Engineer: This site on the UPF0235 protein SAE02_22440, from Alphaproteobacteria, mixes hydrophobic side chains, exposed backbone and charges of both signs. How does an antibody Fv satisfy them together?

The target sequence: MPFKPVADGVRIAVRLTPKASRNAIAGIASSGQGETVLKVMVTAVPEAGKANEALIKLLAKEWGIAKSSISLVAGATDRNKIVHVAGDAADLMARLSHGGVIRTDT

The starting Fv: VH: EVKLQESGPSLVKPSQTLSLTCSVTGDSITSDFWSWIRQFPGNRLEYMGFVSPSGSTRYNPSLKSRISITRDTSKNQYYLDLNSVTTEDTAVYYCANGNLDYWGQGTTVTVSS VL: DIELTQSPATLSVTPGNSVSISCRASQSVLNYLQRHNLFWYQQKSHESPRLLIKYASTLVSGIPSRFSGSGSGTDFTLSINSVETEDLAVYFCQQDKSFPLTFGGGTKLEIK

In silico complex, binder last:
């Protein structure tokens, strides 16, 4: 899973595709060597700032969280990014890893 | 196996606070999300809100400002308080876990003068 | 809020026959992990709901194999093959794709 708990939230490995046909989270993919990434597409151009802003907006909408709790930690000019979501790590891991509003067993 | 049991008064007067307890056995209250759901006459189910493993809460907007969910980890219990009730709050109240696969038996609360 | 509309409201069946219950969501319940956050419950008289089907189509352990779920996106079906008298109940769909969690209005299955 591309989600890793940290003391003040969750870090997420993201592969961003700008200038896509639609804004969407395209799923989980292998990034090689046992690593995984969250694939995200945005229609915004690949210019610095615009695609990153669209990414944050899309994630905030998908997860129902404030944009201000989402920030880039790494990869501002790279398609491979690390995103930080601020909050309780255990609650966020449960929500984000299962794709539902509250924890559900698989 | 997780077991949940609701308790509290069966009759509450309008304008008062409805207060219910859910007693949980077979799991720690801090290990899961814990829910309150109610069922109105005529079968309609309404999800009311939850308390998270960290103690955070989230409430159905339809109930905002009237609902409070709390817990006591030493008793392994969590609670529902619903303020300023009316006859429209008459329902069967259920507690349930985060997956909604373990439910209490339900407790009928009637709001009447 | 994601509204879930069930049809029919009431269904009457002779034991041994098969039935289908429809649940339509006002928005897609497909999550970004490619699972449908759609669940089916059975509620018999004077009982709490019992989970039958998780993620649209996965039968819960201990539930009879005559129950099955299907569908995708916004349109879902609970099927009961060869209905038995013990299946007399109200059936609900439920979503947890978006908060608040919501339930369908229920389908009452009556046995002739």
């Amino acid at each position: 899973m591309p989600f890793k708990p940290v003391a003040d939230g969750v870090r997420i490995a993201v592969r961003l595709t700008p200038k896509a046909s639609r804004n969407a989270i395209a799923g989980i993919a292998s990034s090689g060597q046992g690593e995984t990434v969250l694939k995200v597409m945005v229609t915004a151009v690949p210019e610095a700032g615009k695609a990153n802003e669209a990414l944050i907006k899309l994630l905030a909408k998908e997860w129902g969280i404030a944009k201000s709790s989402i920030s880039l930690v790494a990869g501002a000019t790279d398609r491979n990014k690390i995103v930080h979501v601020a909050g309780d790590a255990a609650d966020l891991m449960a929500r984000l890893s299962h794709g539902g509003v509250i924890r559900t067993d698989t | 196996e997780v077991k949940l049991q609701e308790s509290g008064p069966s009759l509450v007067k309008p304008s008062q606070t409805l207060s219910l307890t859910c007693s949980v056995t077979g799991d720690s209250i801090t290990s899961d999300f814990w829910s309150w759901i109610r069922q109105f006459p005529g079968n309609r189910l309404e999800y009311m809100g939850f308390v998270s493993p960290s103690g955070s809460t989230r409430y159905n907007p339809s109930l905002k400002s009237r609902i409070s969910i709390t817990r006591d980890t030493s008793k392994n219990q969590y609670y529902l308080d619903l303020n300023s009730v009316t006859t429209e709050d008459t329902a069967v109240y259920y507690c349930a876990n985060g997956n909604l696969d373990y439910w209490g038996q339900g407790t009928t609360v009637t709001v009447s003068s | 809020d994601i509204e879930l509309t069930q049809s029919p409201a009431t269904l009457s069946v002779t034991p041994g026959n098969s039935v289908s219950i429809s649940c339509r969501a006002s928005q897609s319940v497909l999550n970004y992990l490619q699972r449908h956050n759609l669940f089916w419950y059975q509620q018999k008289s004077h009982e709490s709901p019992r989970l039958l089907i998780k993620y649209a189509s996965t039968l819960v352990s201990g539930i009879p194999s005559r129950f099955s779920g299907s569908g995708s996106g916004t349109d879902f079906t609970l099927s009961i093959n060869s209905v038995e008298t013990e299946d007399l109940a109200v059936y609900f769909c439920q979503q947890d794709k978006s908060f608040p969690l919501t339930f369908g209005g229920g389908t009452k299955l009556e046995i002739k």

Analyst: We can judge that one mutation at a time. All structures and outcomes here come from computation, with nothing measured experimentally. Numbering runs sequentially along each chain; antibody residues are marked heavy or light, and the rest are the target's.

Engineer: What does histidine in place of heavy Asn99, in CDR-H3, do?

Analyst: It underperforms the starting design in silico. Asparagine hydrogen-bonds to Asp105 and to the backbone of Thr104 and Asp105, whereas histidine only rests against Thr104. New contacts between light Tyr55 and His98 apparently cannot compensate, so the starting design stays.

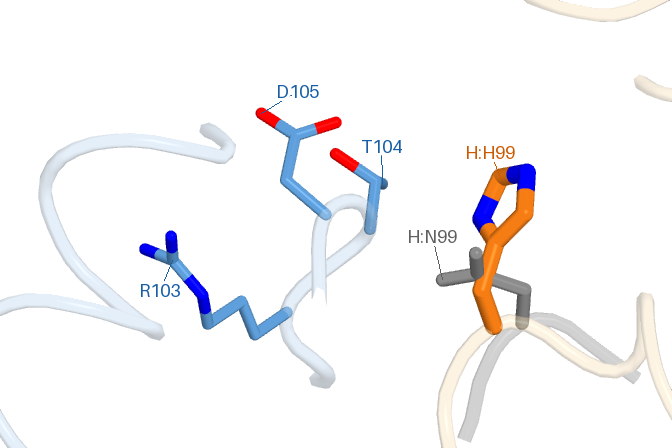
Histidine in place of heavy Asn99 near Arg103, Thr104 and Asp105, with the old side chain gray, the new one orange and target residues blue. Throughout, dashed lines are the polar contacts of just the one model drawn; only those that persist from model to model count as bonds in the text.

Engineer: And lysine in place of heavy Pro53, in CDR-H2?

Analyst: That is a predicted gain, and it becomes the current lead. Proline only grazes Asp91, while lysine forms a backbone hydrogen bond with it. Heavy Phe33 also reaches Asp91, and light Tyr41 bonds to Arg103. The benefit may come from how the loop settles more than from the added charge.

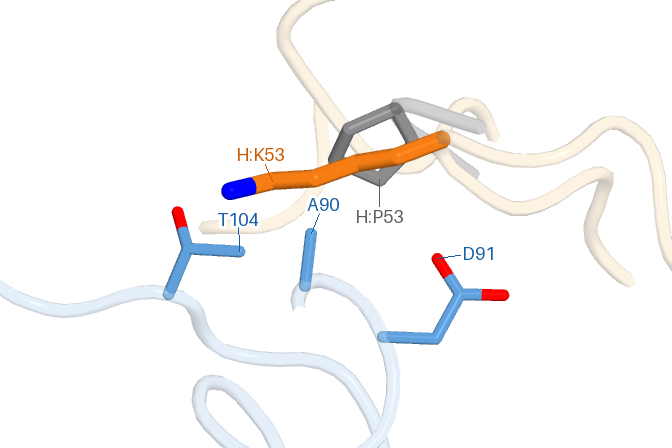
Lysine in place of heavy Pro53, with Ala90, Asp91 and Thr104.

Engineer: How about tyrosine in place of heavy Phe33, in CDR-H1?

Analyst: It brings a large predicted loss and is dropped. Phenylalanine lies against Asp91 and Ile102, but the tyrosine candidate has no reliable binding mode, leaving no new contacts to explain the result.

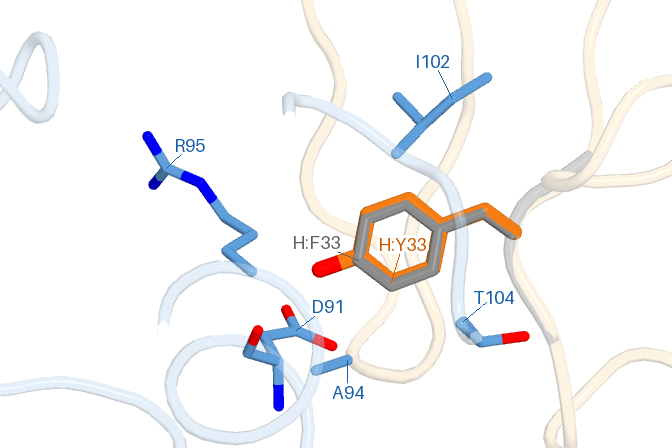
Tyrosine in place of heavy Phe33, overlaid on the earlier pose with Asp91, Arg95 and Ile102.

Engineer: What about leucine in place of light Tyr32, in CDR-L1?

Analyst: This is predicted to be very harmful, so tyrosine stays. Its ring nestles among Phe3, Ile25, Leu38 and Trp63, and it hydrogen-bonds to the Leu96 backbone. With leucine the complex cannot be modelled confidently, suggesting that hydrophobicity alone is insufficient here.

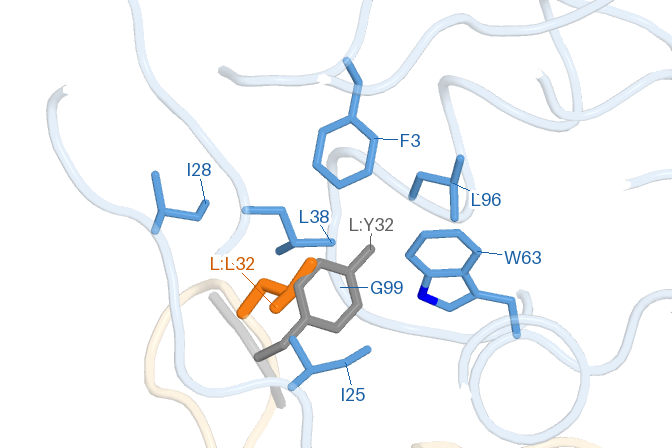
Leucine in place of light Tyr32, with Phe3, Ile25, Leu38, Trp63 and Leu96.

Engineer: Suppose we put alanine in place of heavy Lys53?

Analyst: It underperforms the current lead in silico, and lysine is retained. Alanine hardly meets Asp91, and both this position and heavy Ser54 lose their backbone bonds to it, though heavy Ser56 gains a hydrogen bond there. A longer side chain may help seat the loop.

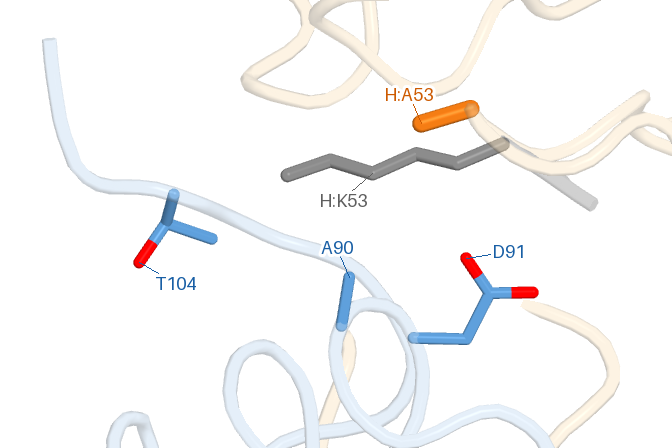
Alanine in place of heavy Lys53, with Ala90, Asp91 and Thr104.

Engineer: What happens with arginine in place of light Asp96, in CDR-L3?

Analyst: It outperforms the current lead in silico and replaces it. Aspartate hydrogen-bonds along the backbone from Val101 to Arg103; arginine gives that up and leans on Thr104. Meanwhile Arg103 gains a salt bridge with heavy Asp32 and packing from heavy Phe33. The gain plausibly reflects Arg103 settling against the heavy chain.

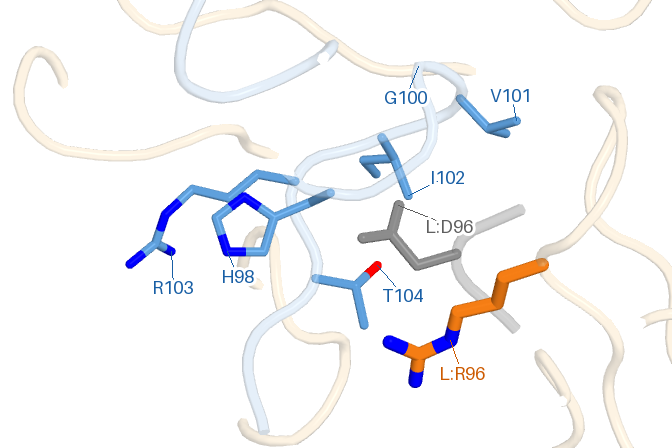
Arginine in place of light Asp96, with Val101, Ile102, Arg103 and Thr104.

Engineer: And arginine in place of light Tyr32?

Analyst: The predicted loss is large, and the current lead stands. Tyrosine contacts Phe3, Ile25, Ile28 and Leu38, while the arginine candidate finds no dependable placement. A flexible, charged side chain probably substitutes poorly for a ring in that hydrophobic pocket.

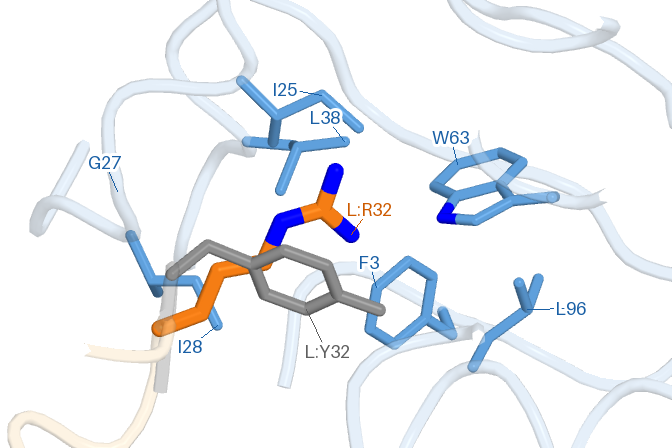
Arginine in place of light Tyr32, overlaid on the earlier pose with Phe3, Ile25, Ile28 and Leu38.

Engineer: How does tyrosine in place of heavy Phe33 fare on the current lead?

Analyst: Here it is predicted to be helpful, and it is carried forward. The ring keeps its packing with Arg95, Ile102 and Arg103 and adds a hydrogen bond to Asp91, whose bond to the heavy Ser54 backbone also returns. This candidate differs from the earlier tyrosine one only by light Arg96, so that mutation seems to create an arrangement in which the hydroxyl is useful.

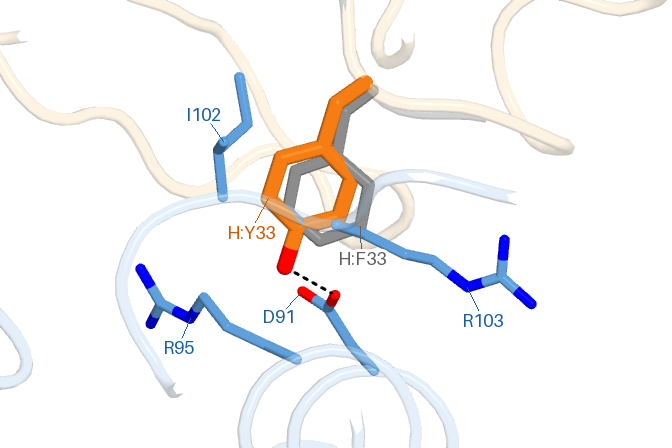
Tyrosine in place of heavy Phe33, with Asp91, Arg95, Ile102 and Arg103.

Engineer: What about leucine in place of heavy Lys53?

Analyst: It is predicted to be harmless but no improvement, so lysine remains. Lysine now sits near the like-charged Arg103, while leucine packs against Asp91. Positive charge therefore looks dispensable here.

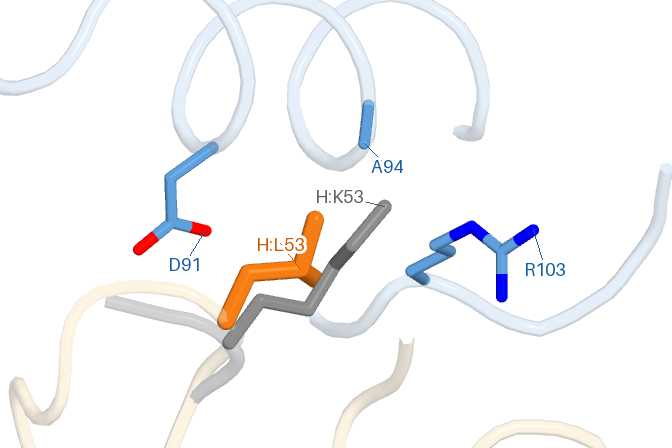
Leucine in place of heavy Lys53, with Asp91, Ala94 and Arg103.

Engineer: And asparagine in place of heavy Asp32, in CDR-H1?

Analyst: The candidate ties with the current lead in silico and is not adopted. Aspartate now lies close to Asp105, another negative charge, and asparagine merely brushes Arg103. Removing that possible repulsion brings no evident benefit.

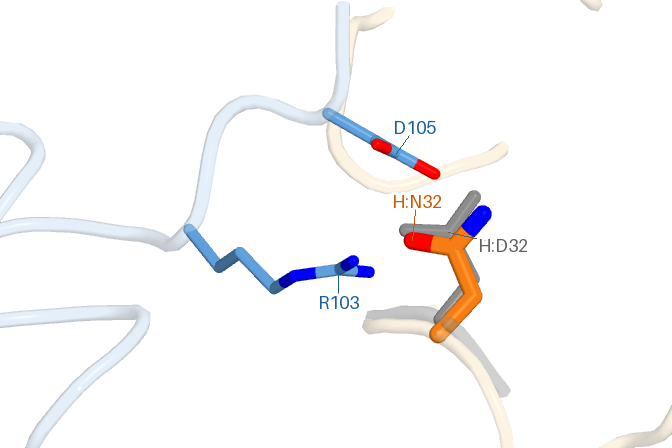
Asparagine in place of heavy Asp32, with Arg103 and Asp105.

Engineer: What does histidine in place of heavy Ser52, in CDR-H2, do?

Analyst: It underperforms badly in silico and is discarded. Serine hydrogen-bonds to Asp91, and with histidine no trustworthy complex emerges. The ring may be too bulky where a small hydroxyl meets the carboxylate.

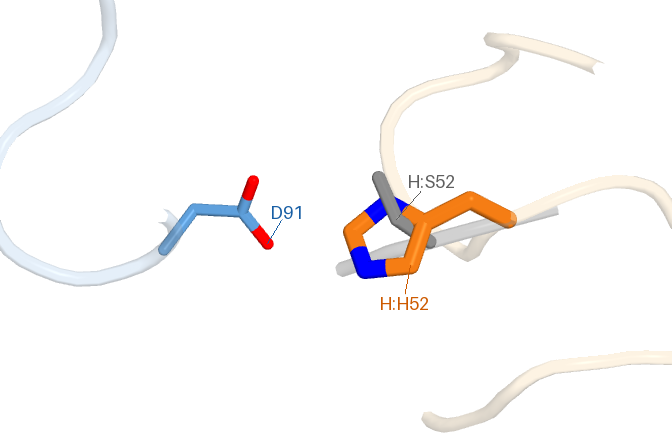
Histidine in place of heavy Ser52, with Asp91.

Engineer: How about asparagine in place of light Ser57, in CDR-L2?

Analyst: The prediction is essentially unchanged, and serine stays. Neither residue makes lasting contact with the target, which probably explains the indifference.

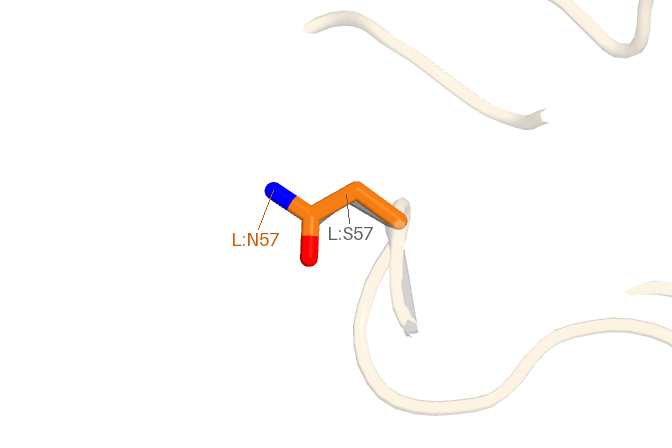
Asparagine in place of light Ser57, with no target residue near enough to draw.

Engineer: And histidine in place of light Arg35, in CDR-L1?

Analyst: It is neutral in silico, so the current lead holds. Arginine has no stable target contact by now, and histidine just skims Thr106. Light Phe39 and light Arg96 add contacts with Thr104, to no apparent advantage.

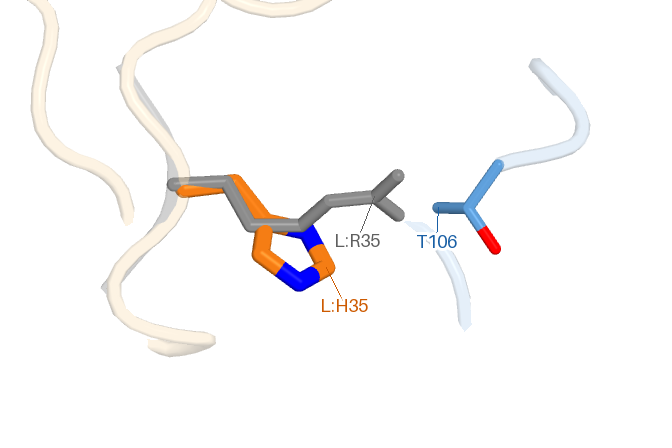
Histidine in place of light Arg35, with Thr106.

Engineer: What about arginine in place of heavy Tyr33?

Analyst: That gives a steep predicted loss, and tyrosine is kept. Where tyrosine bonds to Asp91 and packs with Arg95, Ile102 and Arg103, arginine leaves the binding mode unresolved. It could in principle pair with Asp91, but losing the ring and placing positive charge near the target's arginines likely cost more.

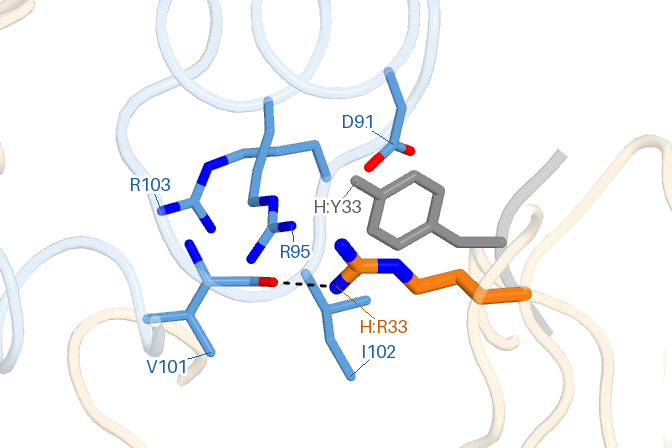
Arginine in place of heavy Tyr33, with Asp91, Arg95, Ile102 and Arg103.

Engineer: Suppose we put leucine in place of heavy Gly98, in CDR-H3?

Analyst: It is predicted to be strongly harmful, so glycine remains. Glycine only lightly touches Ile102, Arg103 and Thr104. Leucine presses against Arg103, but heavy Tyr33 loses Ile102 and heavy Ser54 loses its backbone bond to Asp91. The added bulk seems to displace more useful contacts.

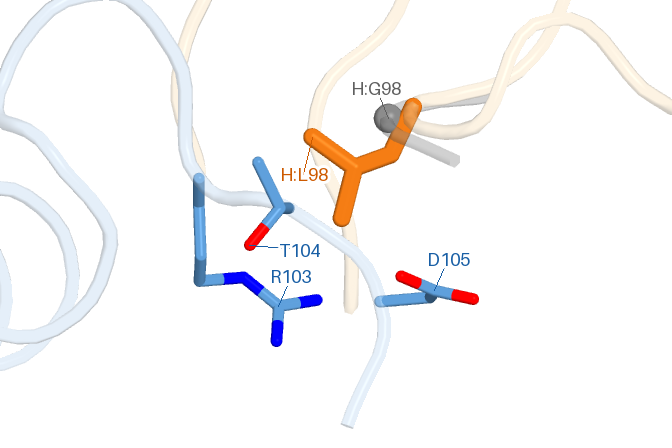
Leucine in place of heavy Gly98, with Arg103, Thr104 and Asp105.

Engineer: And tyrosine in place of light Leu101, in CDR-L3?

Analyst: The candidate underperforms by a wide margin in silico and is set aside. Leucine scarcely reaches Val101 and Ile102, whereas tyrosine packs against Ile102. However, heavy Ser52 loses its bond to Asp91, heavy Ser54 leaves Asp88, and heavy Tyr33 leaves Arg103. The larger ring appears to shift the complex, and new contacts with Arg95 and Ile65 do not make up for it.

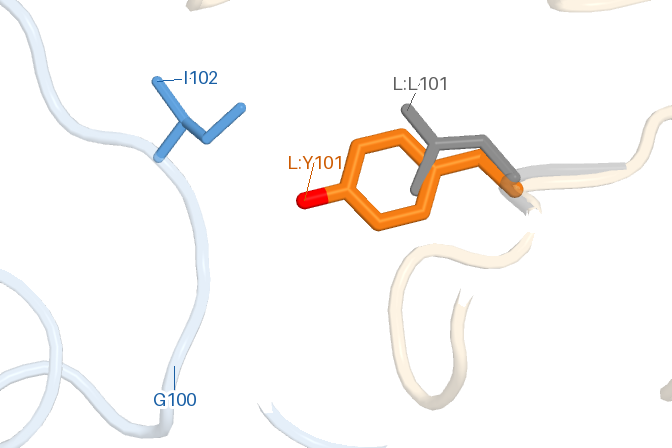
Tyrosine in place of light Leu101, with Gly100 and Ile102, the old binder overlaid on the new pose.

Engineer: What happens with methionine in place of light Tyr32?

Analyst: A large predicted loss follows, and tyrosine stays. It occupies the pocket lined by Phe3, Ile25, Ile28 and Leu38 and bonds to the backbone of Leu96 and Gly100. Methionine, like leucine and arginine, yields no convincing complex, suggesting a need for the ring, its hydroxyl or both.

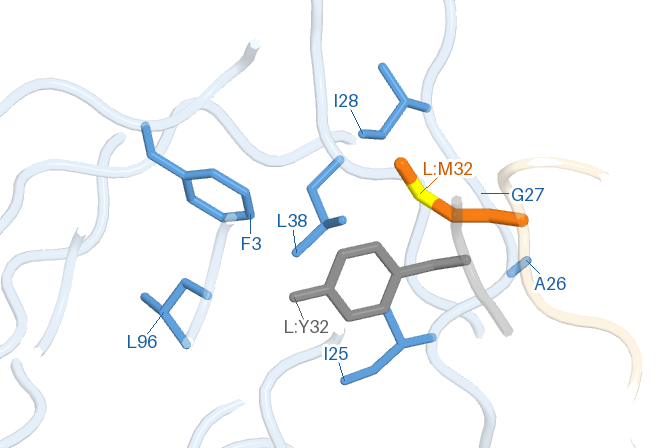
Methionine in place of light Tyr32, overlaid on the earlier pose with Phe3, Ile25, Ile28 and Leu38.

Engineer: Which design comes out best overall?

Analyst: The one with lysine in place of heavy Pro53, arginine in place of light Asp96 and tyrosine in place of heavy Phe33. It far outperforms the starting design in silico, and its interface is predicted with confidence.

Its sequence: VH: EVKLQESGPSLVKPSQTLSLTCSVTGDSITSDYWSWIRQFPGNRLEYMGFVSKSGSTRYNPSLKSRISITRDTSKNQYYLDLNSVTTEDTAVYYCANGNLDYWGQGTTVTVSS VL: DIELTQSPATLSVTPGNSVSISCRASQSVLNYLQRHNLFWYQQKSHESPRLLIKYASTLVSGIPSRFSGSGSGTDFTLSINSVETEDLAVYFCQQRKSFPLTFGGGTKLEIK

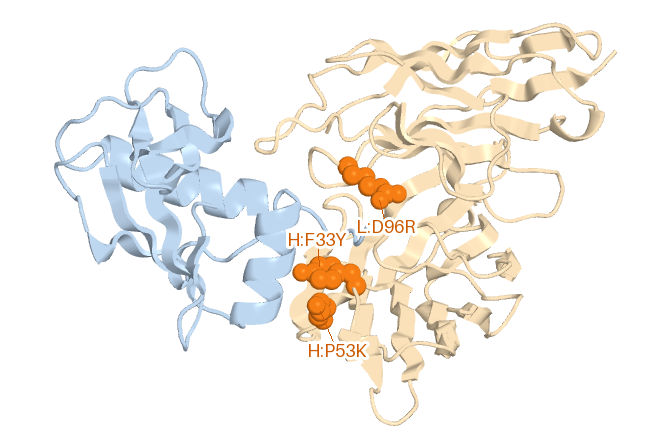
The final complex, with the target pale blue, the binder pale orange and side chains that differ from the start as orange spheres.

Engineer: So what does this target want from a binder?

Analyst: The predictions favor tyrosine at light 32, filling the hydrophobic pocket and bonding to its backbone rim. Around Asp91 they favor neutral hydrogen-bond donors: small heavy Ser52 and heavy Ser54, plus heavy Tyr33 when light Arg96 is present. Heavy Asn99 suits the backbone at Asp105, while heavy Phe50 and light Phe99 cover Ile102 and Val101. Heavy 53 does better with lysine than proline or alanine, and leucine serves about as well. Heavy 32, light 35 and light 57 tolerate the mutations tried.

The predictions disfavor leucine, methionine or arginine at light 32, arginine at heavy 33, histidine at heavy 99, and extra bulk at heavy 52, heavy 98 or light 101. Above all, they favor side chains that fit without disturbing the hydrogen bonds around Asp91.